User: Which surface of the phosphopantetheine-binding protein from Hyphomicrobiales does this nanobody cover?

Target: MTENPKDKAKLVDEIIEVIAAEGMIDRSKVTPDATIESLDLKSVDIVMILTALEEKFNVYIPMDGSLQEARDVKTLIDAIADHIVKEREKN

Starting nanobody: QLQLVESGGGLVQAGGSMRLSCAASRNIADFLVGWHRQAPGKQRELVAKIFRTRILYADSVKGRFTISRDNTKNTVYLQMNSLKVEDTAVYYCAAWDPDTLEEYWGQGTQVTVSS

The two are predicted to dock like this:
């Protein structure tokens, strides 16, 4: 299967839904300008989000590097999406 | 502040079963806990992890290994069935505190699967 930009956009949308559900946040507040702090996301919320994403996409997402350094929601989403795509390309 | 001690490793024939235990020095019910393994000359890899009701297995062990925990004993288990020679490794228990993101590792237990 050849991946296309619509597949990544759908992946980003699915990640946003998980963030909103696990963080108990109105989906409309998960915007590119939002920050981890502005959404009141604590470290436990990030762990809940990541483990939910691992379950949904059947991939391991280690808590390292770029994920620990993300401070805004767009950076976090992009890092997660890039990691999932990279893991799928290994197969 | 938190100590993890693995036990239950040893020598086992291929096709056999073994259960590893990871005993924690205090309550880890809210921690993310996992088993990793490192074979000689290879990088350490995830085997299984559990956080609350969520469990993730490496593809290489799905259907053969089961992670579980007994919070009354502060212990996490790895039941390994249908063992293969390629499962030979040092198995490490690791725990992450979701509030602080501090991680803790045990010293490991050797599992050797003979053909």
């Amino acid at each position: 299967m050849t991946e296309n930009p619509k597949d990544k956009a759908k992946l980003v949308d699915e990640i946003i839904e998980v963030i909103a559900a696990e963080g108990m946040i109105d989906r409309s507040k998960v915007t590119p300008d939002a920050t981890i702090e502005s959404l009141d996301l604590k470290s436990v919320d990030i762990v809940m989000i990541l483990t939910a994403l691992e379950e949904k996409f059947n991939v391991y997402i280690p808590m390292d590097g770029s994920l620990q350094e993300a401070r805004d929601v767009k950076t976090l989403i992009d890092a997660i999406a890039d990691h999932i795509v990279k893991e799928r390309e290994k197969n | 502040q938190l100590q993890l001690v693995e036990s239950g490793g040893g020598l086992v024939q291929a096709g056999g079963s073994m259960r590893l235990s990871c005993a924690a020095s205090r309550n880890i019910a809210d921690f993310l806990v996992g088993w990793h393994r490192q074979a000689p000359g290879k990088q350490r890899e995830l085997v299984a992890k559990i956080f609350r009701t969520r469990i993730l297995y490496a593809d290489s062990v799905k259907g053969r290994f089961t992670i579980s925990r007994d919070n009354t004993k502060n212990t996490v288990y790895l039941q390994m069935n249908s063992l293969k020679v390629e499962d030979t490794a040092v198995y490490y228990c690791a725990a992450w505190d979701p509030d602080t993101l501090e991680e803790y590792w045990g010293q490991g237990t050797q599992v050797t699967v003979s053909s």

Model: It covers the target's helical face from Ser43 to Glu55, nearby Glu22, and the loop carrying Asn58 and Tyr60. Numbering is sequential along each chain, not by an antibody scheme. Every structure and outcome here is computed, so treat each as a plausible guess rather than a measurement. Each variant changes the binder, starting from the best design so far, called the parent.

User: Binder Leu32 only grazes target Val47 and Thr51. Tell me plainly whether leucine 32 to tryptophan helps or harms binding.

Model: It harms predicted binding greatly. No reliable pose emerges, so there are no new contacts to read. The large indole may not fit so close to the helix.

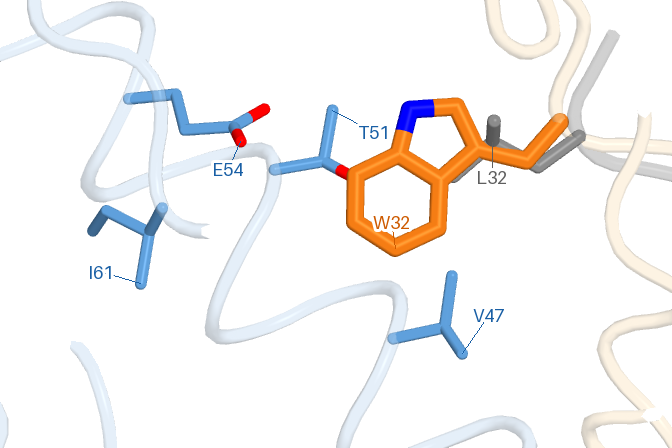
Leucine 32 to tryptophan, with the old side chain gray, the new one orange, and target Val47, Thr51, Glu54 and Ile61 blue. Only one of the repeated predictions is pictured each time, with dashes for its possible hydrogen bonds; a bond that most other predictions lack is treated as absent in the text.

User: Does leucine 32 to aspartate with leucine 56 to phenylalanine give the target a stronger partner? Leu56, in CDR2, rests on target Glu54 and Tyr60.

Model: Yes, a stronger partner is predicted, and it becomes the parent. Asp32 still only grazes the helix, while Phe56 keeps the leucine's contacts and adds target Asn58 and Val59. Binder Asp59 gains a hydrogen bond to target Asn58, and binder Lys49 settles against target Glu54. The ring plausibly covers the loop better, though neither change can take sole credit.

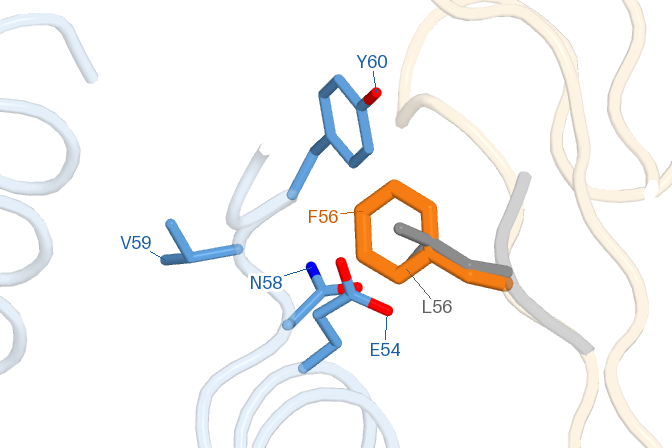
Leucine 56 to phenylalanine, with target Glu54, Asn58, Val59 and Tyr60.

User: Glu103, in CDR3, has no lasting contact with the target. Would you keep or drop glutamate 103 to methionine?

Model: Drop it from this parent; predicted binding suffers. Met103 finds no steady partner either, and hydrogen bonds disappear from binder Arg54 to target Met48 and Thr51, and from binder Pro98 to target Val44. The effect may be indirect, through a shift in how the binder sits.

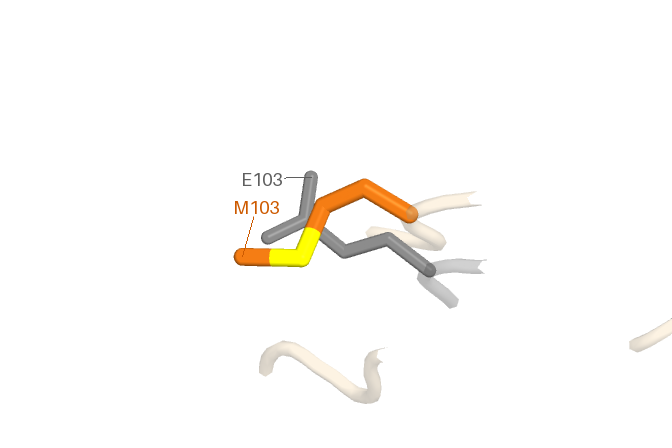
Glutamate 103 to methionine, with no target residue near enough to draw.

User: Binder Lys49 forms a salt bridge with target Glu54 and leans on Tyr60, while binder Trp96 touches target Met63. Is lysine 49 to threonine with tryptophan 96 to tyrosine beneficial?

Model: No, the pair is predicted to be highly detrimental, and the binder cannot be placed with confidence. Short, neutral threonine cannot make the salt bridge, a likely cost, but the tyrosine may contribute too.

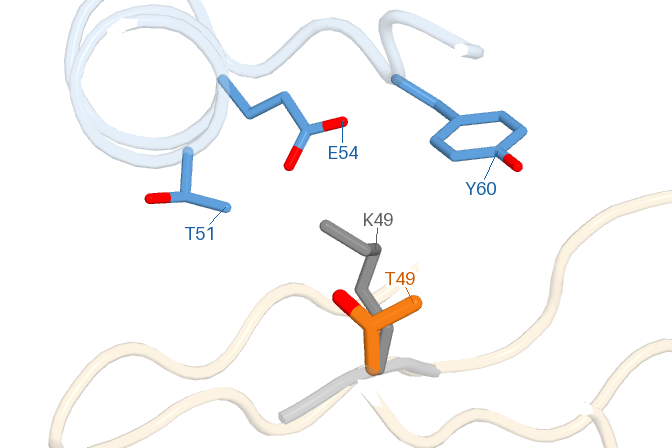
Lysine 49 to threonine, laid onto the parent's pose, with target Thr51, Glu54 and Tyr60.

User: Binder Arg54 pairs with target Glu22, hydrogen-bonds to Thr51 and the Met48 backbone, and touches Ala52 and Glu55. Binder Pro98 sits on target Val44 and Val47, its backbone bonding to Ser43 and Val44. How does arginine 54 to tryptophan with proline 98 to tryptophan affect the bound state?

Model: The modelled bound state is severely destabilised, with no dependable arrangement left. Losing arginine's charge, losing proline's rigidity or adding so much bulk could each be responsible.

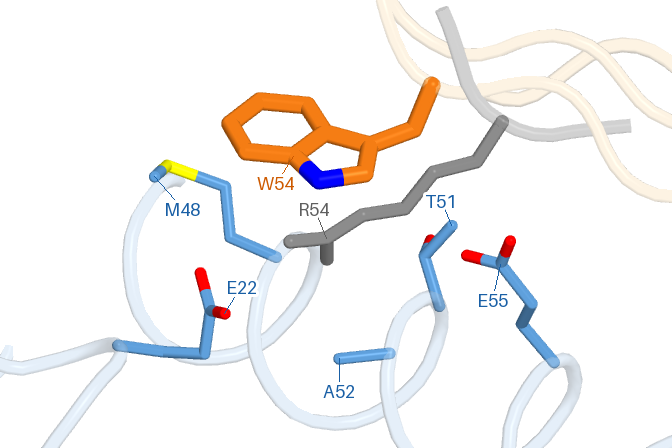
Arginine 54 to tryptophan, with target Glu22, Met48, Thr51, Ala52 and Glu55.

User: Verdict on tryptophan 96 to phenylalanine, where the binder meets target Met63?

Model: Beneficial in the prediction, so Phe96 joins Asp32 and Phe56 in the parent. It lies against Met63 just as tryptophan does. The smaller ring may fit more comfortably, but the contacts alone do not explain the gain.

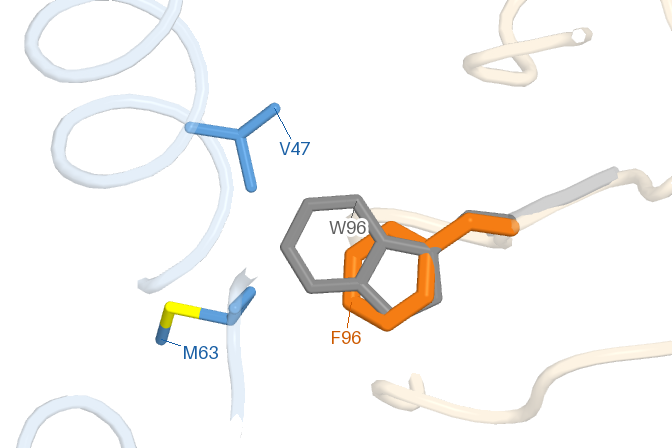
Tryptophan 96 to phenylalanine, with target Val47 and Met63.

User: Binder Phe51 covers target Val47, Met48 and Thr51, and binder Asp32 skims that patch. Does aspartate 32 to glutamate with phenylalanine 51 to valine help or harm?

Model: It harms computed binding. Glu32 reaches target Val47 and Val51 keeps the ring's partners, but binder Arg54 loses its hydrogen bonds to target Met48 and Thr51 as neighbouring contacts shift. Valine may fill the patch less well, although its effect cannot be separated from the glutamate's.

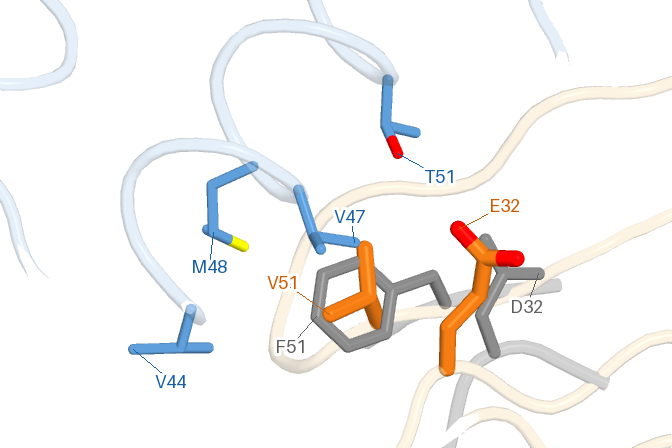
Phenylalanine 51 to valine and aspartate 32 to glutamate, with target Val44, Val47, Met48 and Thr51.

User: Binder Glu103 still lacks a steady contact. On the current parent, does glutamate 103 to methionine make a stronger partner?

Model: Yes, a stronger one is predicted, and Met103 is carried forward. Both it and binder Phe96 now lie against target Asp64, although binder Arg54 loses its hydrogen bond to target Thr51. Removing a negative charge near Asp64 probably helps. The same change is unfavorable alongside Trp96, so the smaller Phe96 may be what lets this region approach the target.

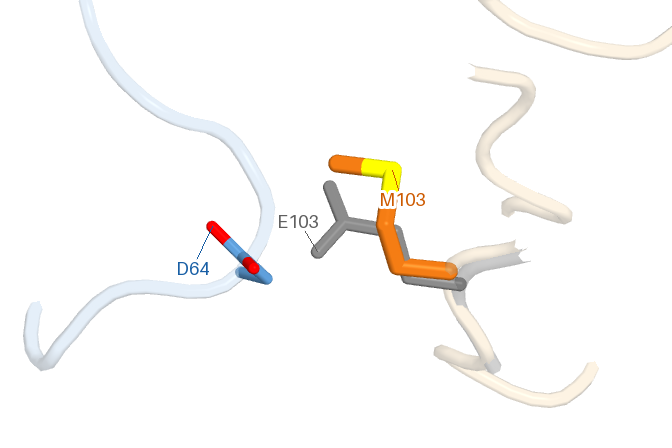
Glutamate 103 to methionine, with target Asp64.

User: Binder Arg52 lies against target Met48. Would you keep or drop arginine 52 to valine?

Model: Drop it; binding is expected to suffer. Val52 hardly reaches Met48, and binder Phe96 and Met103 leave target Asp64, despite gains at target Ser43, Tyr60 and Met63. Valine is probably too short to replace arginine's long, flexible chain.

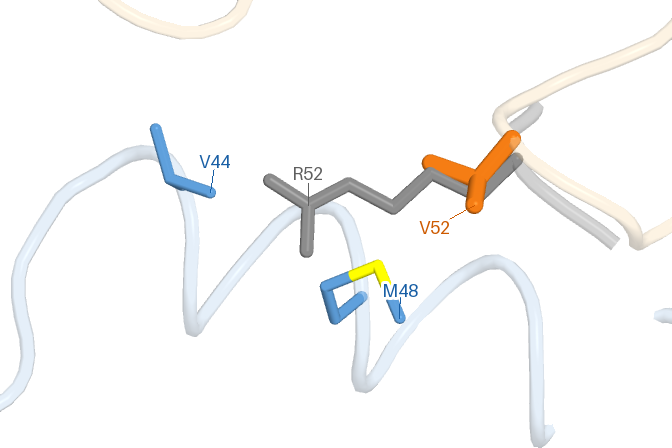
Arginine 52 to valine, with target Val44 and Met48.

User: Binder Leu101 brushes target Ser43 and Gln68, and binder Met103 touches target Asp64. Can leucine 101 to glutamate with methionine 103 to glutamate be regarded as beneficial?

Model: No, it is modelled as strongly detrimental. Glu101 gains a hydrogen bond to target Ser43, but Glu103 has no stable partner and binder Phe96 loses Asp64. Two added carboxylates may be repelled by this acidic target, though their shares of the damage are unknown.

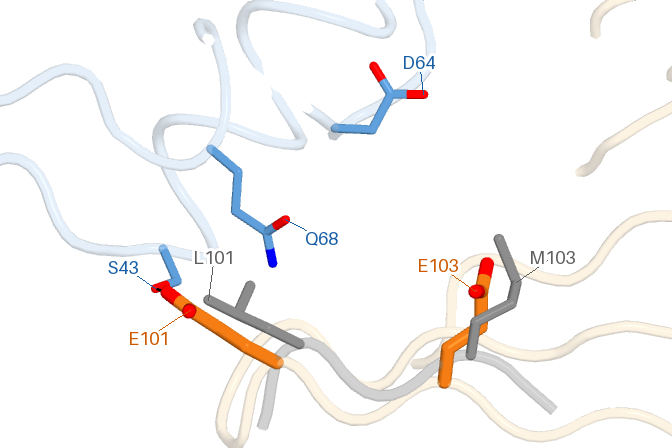
Leucine 101 to glutamate and methionine 103 to glutamate, with target Ser43, Asp64 and Gln68.

User: How would you characterise leucine 101 to valine, at that same light contact with target Ser43 and Gln68?

Model: The predicted bound state is destabilised. Val101 brushes the same residues, while binder Phe96 picks up target Val47 and the contacts with target Asp64 vanish. Leucine may support the shape of CDR3 in a way that shorter, beta-branched valine cannot.

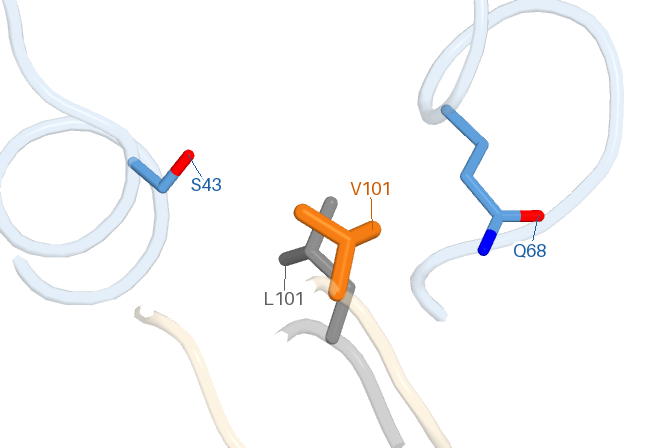
Leucine 101 to valine, with target Ser43 and Gln68.

User: Verdict on arginine 52 to tyrosine, where the binder rests on target Met48?

Model: Detrimental, by the prediction. Tyr52 makes only glancing contact with Met48. The binder gains packing at target Tyr60 and Met63 but loses some at Glu54 and Asp64. Since a small and a large neutral residue both fall short, arginine's flexibility or positive charge may be what matters.

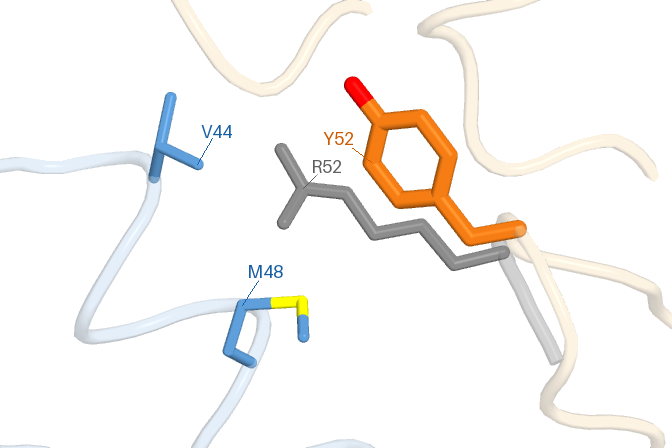
Arginine 52 to tyrosine, with target Val44 and Met48.

User: Binder Arg54 now forms salt bridges with target Glu22 and Glu55, and binder Pro98 still meets target Ser43, Val44 and Val47. Does arginine 54 to tryptophan with proline 98 to tyrosine help or harm?

Model: It harms predicted binding severely, leaving no trustworthy pose. Tryptophan cannot pair with the glutamates, and tyrosine may distort the turn that proline holds. Either could account for the result.

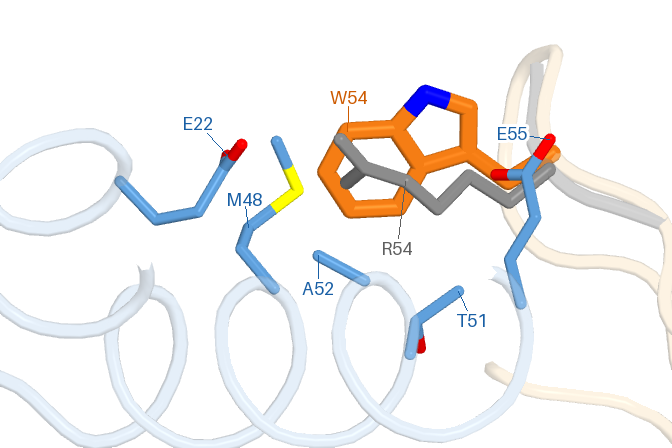
Arginine 54 to tryptophan, with target Glu22, Met48, Thr51, Ala52 and Glu55.

User: Back at the binder's faint contact with target Ser43 and Gln68, does leucine 101 to histidine give a stronger partner?

Model: No, a much weaker one is predicted. His101 hydrogen-bonds to Ser43, and the binder again gains target Val47 while losing Asp64. That hydrogen bond appears to be a poor trade for leucine's nonpolar bulk and shape.

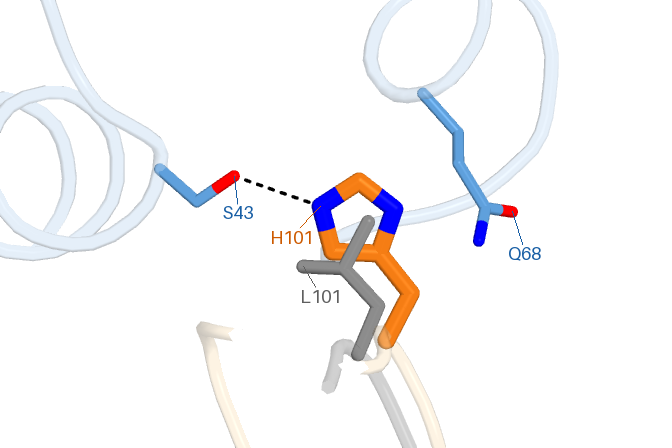
Leucine 101 to histidine, with target Ser43 and Gln68.

User: Binder Met103 rests against target Asp64. Keep or drop methionine 103 to arginine?

Model: Either way; predicted binding hardly shifts, and the parent retains methionine. Arg103 just grazes target Tyr60, binder Leu101 gains target Met63, and the Asp64 contacts go. Those contacts therefore seem dispensable, and their loss alone is unlikely to explain other setbacks. With Phe96 present, avoiding a negative charge here may matter more.

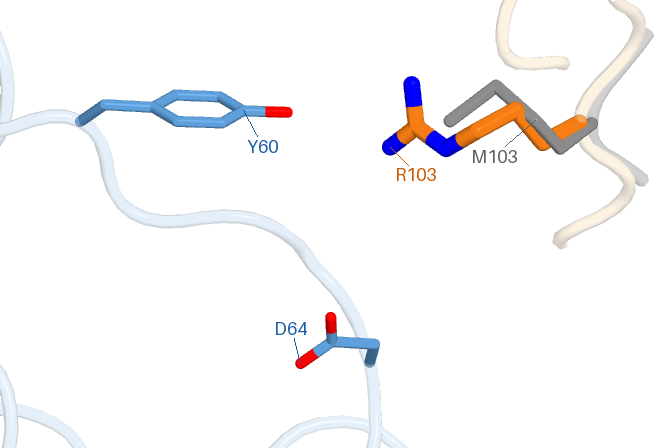
Methionine 103 to arginine, with target Tyr60 and Asp64.

User: Binder Arg54 bridges target Glu22 and Glu55, and binder Phe96 touches target Met63 and Asp64. Is arginine 54 to lysine with phenylalanine 96 to tryptophan beneficial?

Model: No, it is computed to be very detrimental, and no convincing complex forms. Lysine keeps the charge but may not span two carboxylates as arginine's broad guanidinium can. The variant also undoes a favorable change at position 96, so lysine cannot take all the blame.

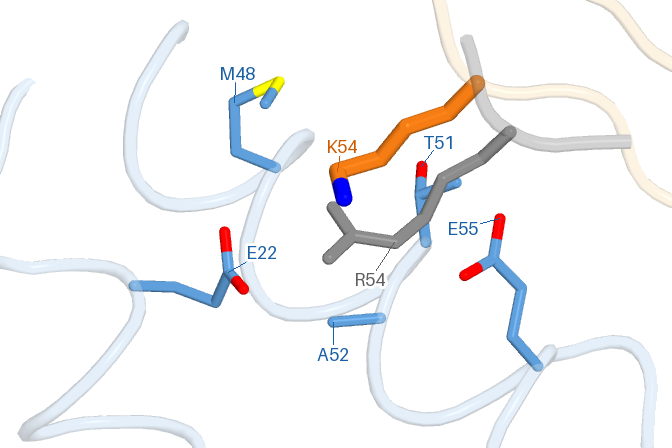
Arginine 54 to lysine, with target Glu22, Met48, Thr51, Ala52 and Glu55.

User: What does phenylalanine 51 to asparagine do to the bound state? That binder ring covers target Val47, Met48 and Thr51.

Model: The modelled bound state is greatly destabilised, and the binder's placement becomes uncertain. A small polar amide is probably a poor cover for this largely hydrophobic patch.

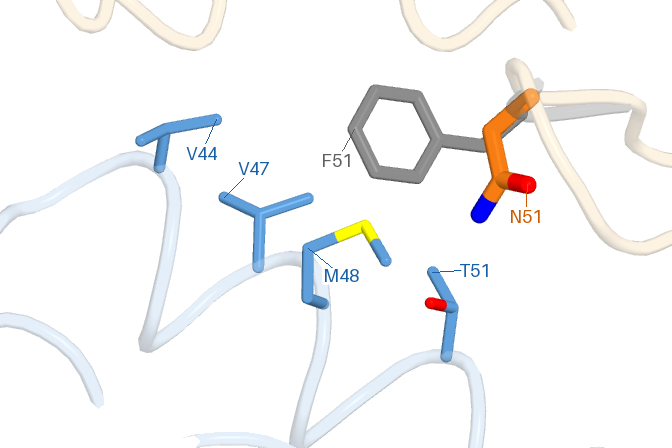
Phenylalanine 51 to asparagine, laid onto the parent's pose, with target Val44, Val47, Met48 and Thr51.

User: Binder Lys49 pairs with target Glu54 and lies along Tyr60. Verdict on lysine 49 to tryptophan?

Model: Strongly detrimental in the prediction, with no credible pose. Tryptophan removes the charge and may crowd the site. The threonine variant also lacks that charge, which is consistent with an important salt bridge.

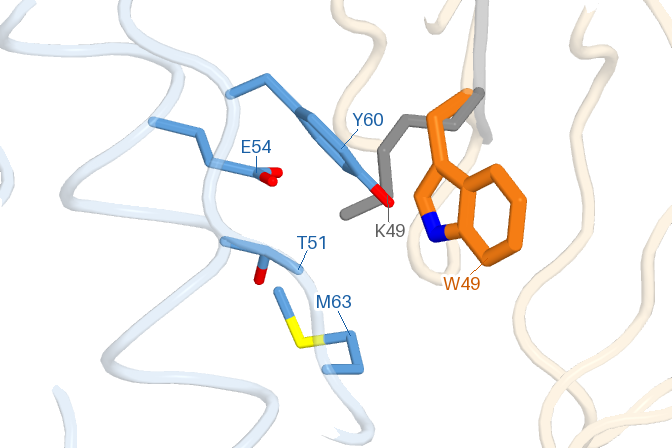
Lysine 49 to tryptophan, laid onto the parent's pose, with target Thr51, Glu54, Tyr60 and Met63.

User: Tell me plainly whether phenylalanine 51 to leucine, over target Val47, Met48 and Thr51, helps or harms.

Model: It harms expected binding. Leu51 holds Met48 and Thr51 but loses Val47, and CDR3's contacts rearrange, with binder Phe96 trading target Asp64 for Val47. Leucine costs less than asparagine, suggesting that hydrophobicity helps but the ring's breadth matters too.

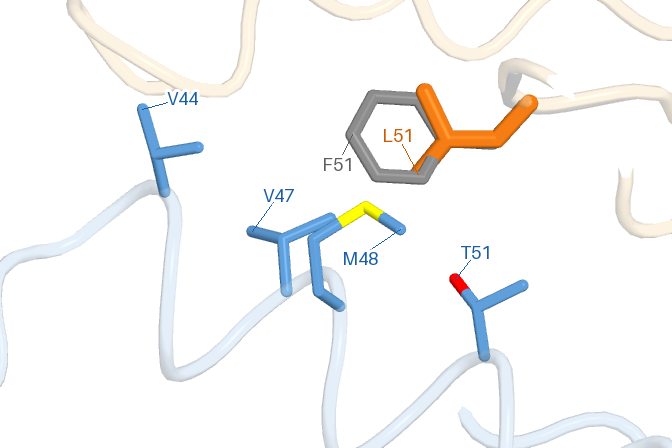
Phenylalanine 51 to leucine, with target Val44, Val47, Met48 and Thr51.

User: Which design is best overall?

Model: The one combining leucine 32 to aspartate, leucine 56 to phenylalanine, tryptophan 96 to phenylalanine and glutamate 103 to methionine. It is predicted to be a far better binder than the start, with moderate confidence in its interface.

Final nanobody: QLQLVESGGGLVQAGGSMRLSCAASRNIADFDVGWHRQAPGKQRELVAKIFRTRIFYADSVKGRFTISRDNTKNTVYLQMNSLKVEDTAVYYCAAFDPDTLEMYWGQGTQVTVSS

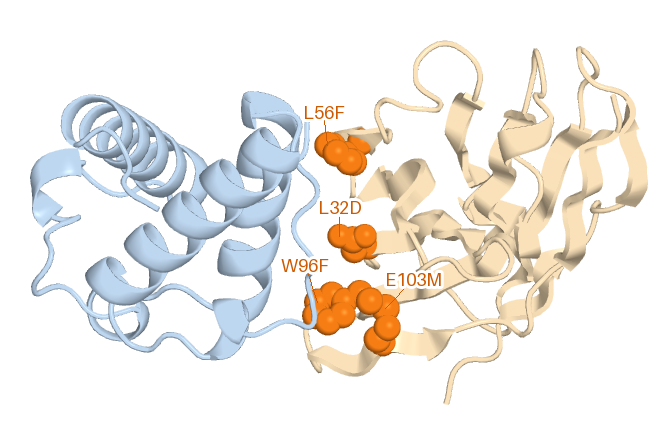
The whole final complex, target pale blue and binder pale orange, with side chains that differ from the start as orange spheres.

User: What does this target want from a binder?

Model: The predictions favor a hydrophobic cover for the helix, flanked by positive charges. Binder Phe51 and Pro98 cover target Val44, Val47, Met48 and Thr51, with binder Arg52 alongside Met48. Binder Lys49 pairs with target Glu54, and binder Arg54 with target Glu22 and Glu55. Along the target's loop, binder Leu46 and Phe56 meet Tyr60, binder Asp59 and Lys62 hydrogen-bond to Asn58, and binder Phe96 rests on Met63. The evidence for binder Asp32, Arg54, Phe56 and Pro98 comes only from paired changes.

In CDR3, the predictions favor phenylalanine over tryptophan at 96, leucine at 101 despite its light contact, and methionine or arginine at 103 once Phe96 is present. They disfavor tryptophan at binder positions 32 and 49, smaller or polar side chains at 51, replacing CDR2's basic residues, and placing acids together at 101 and 103.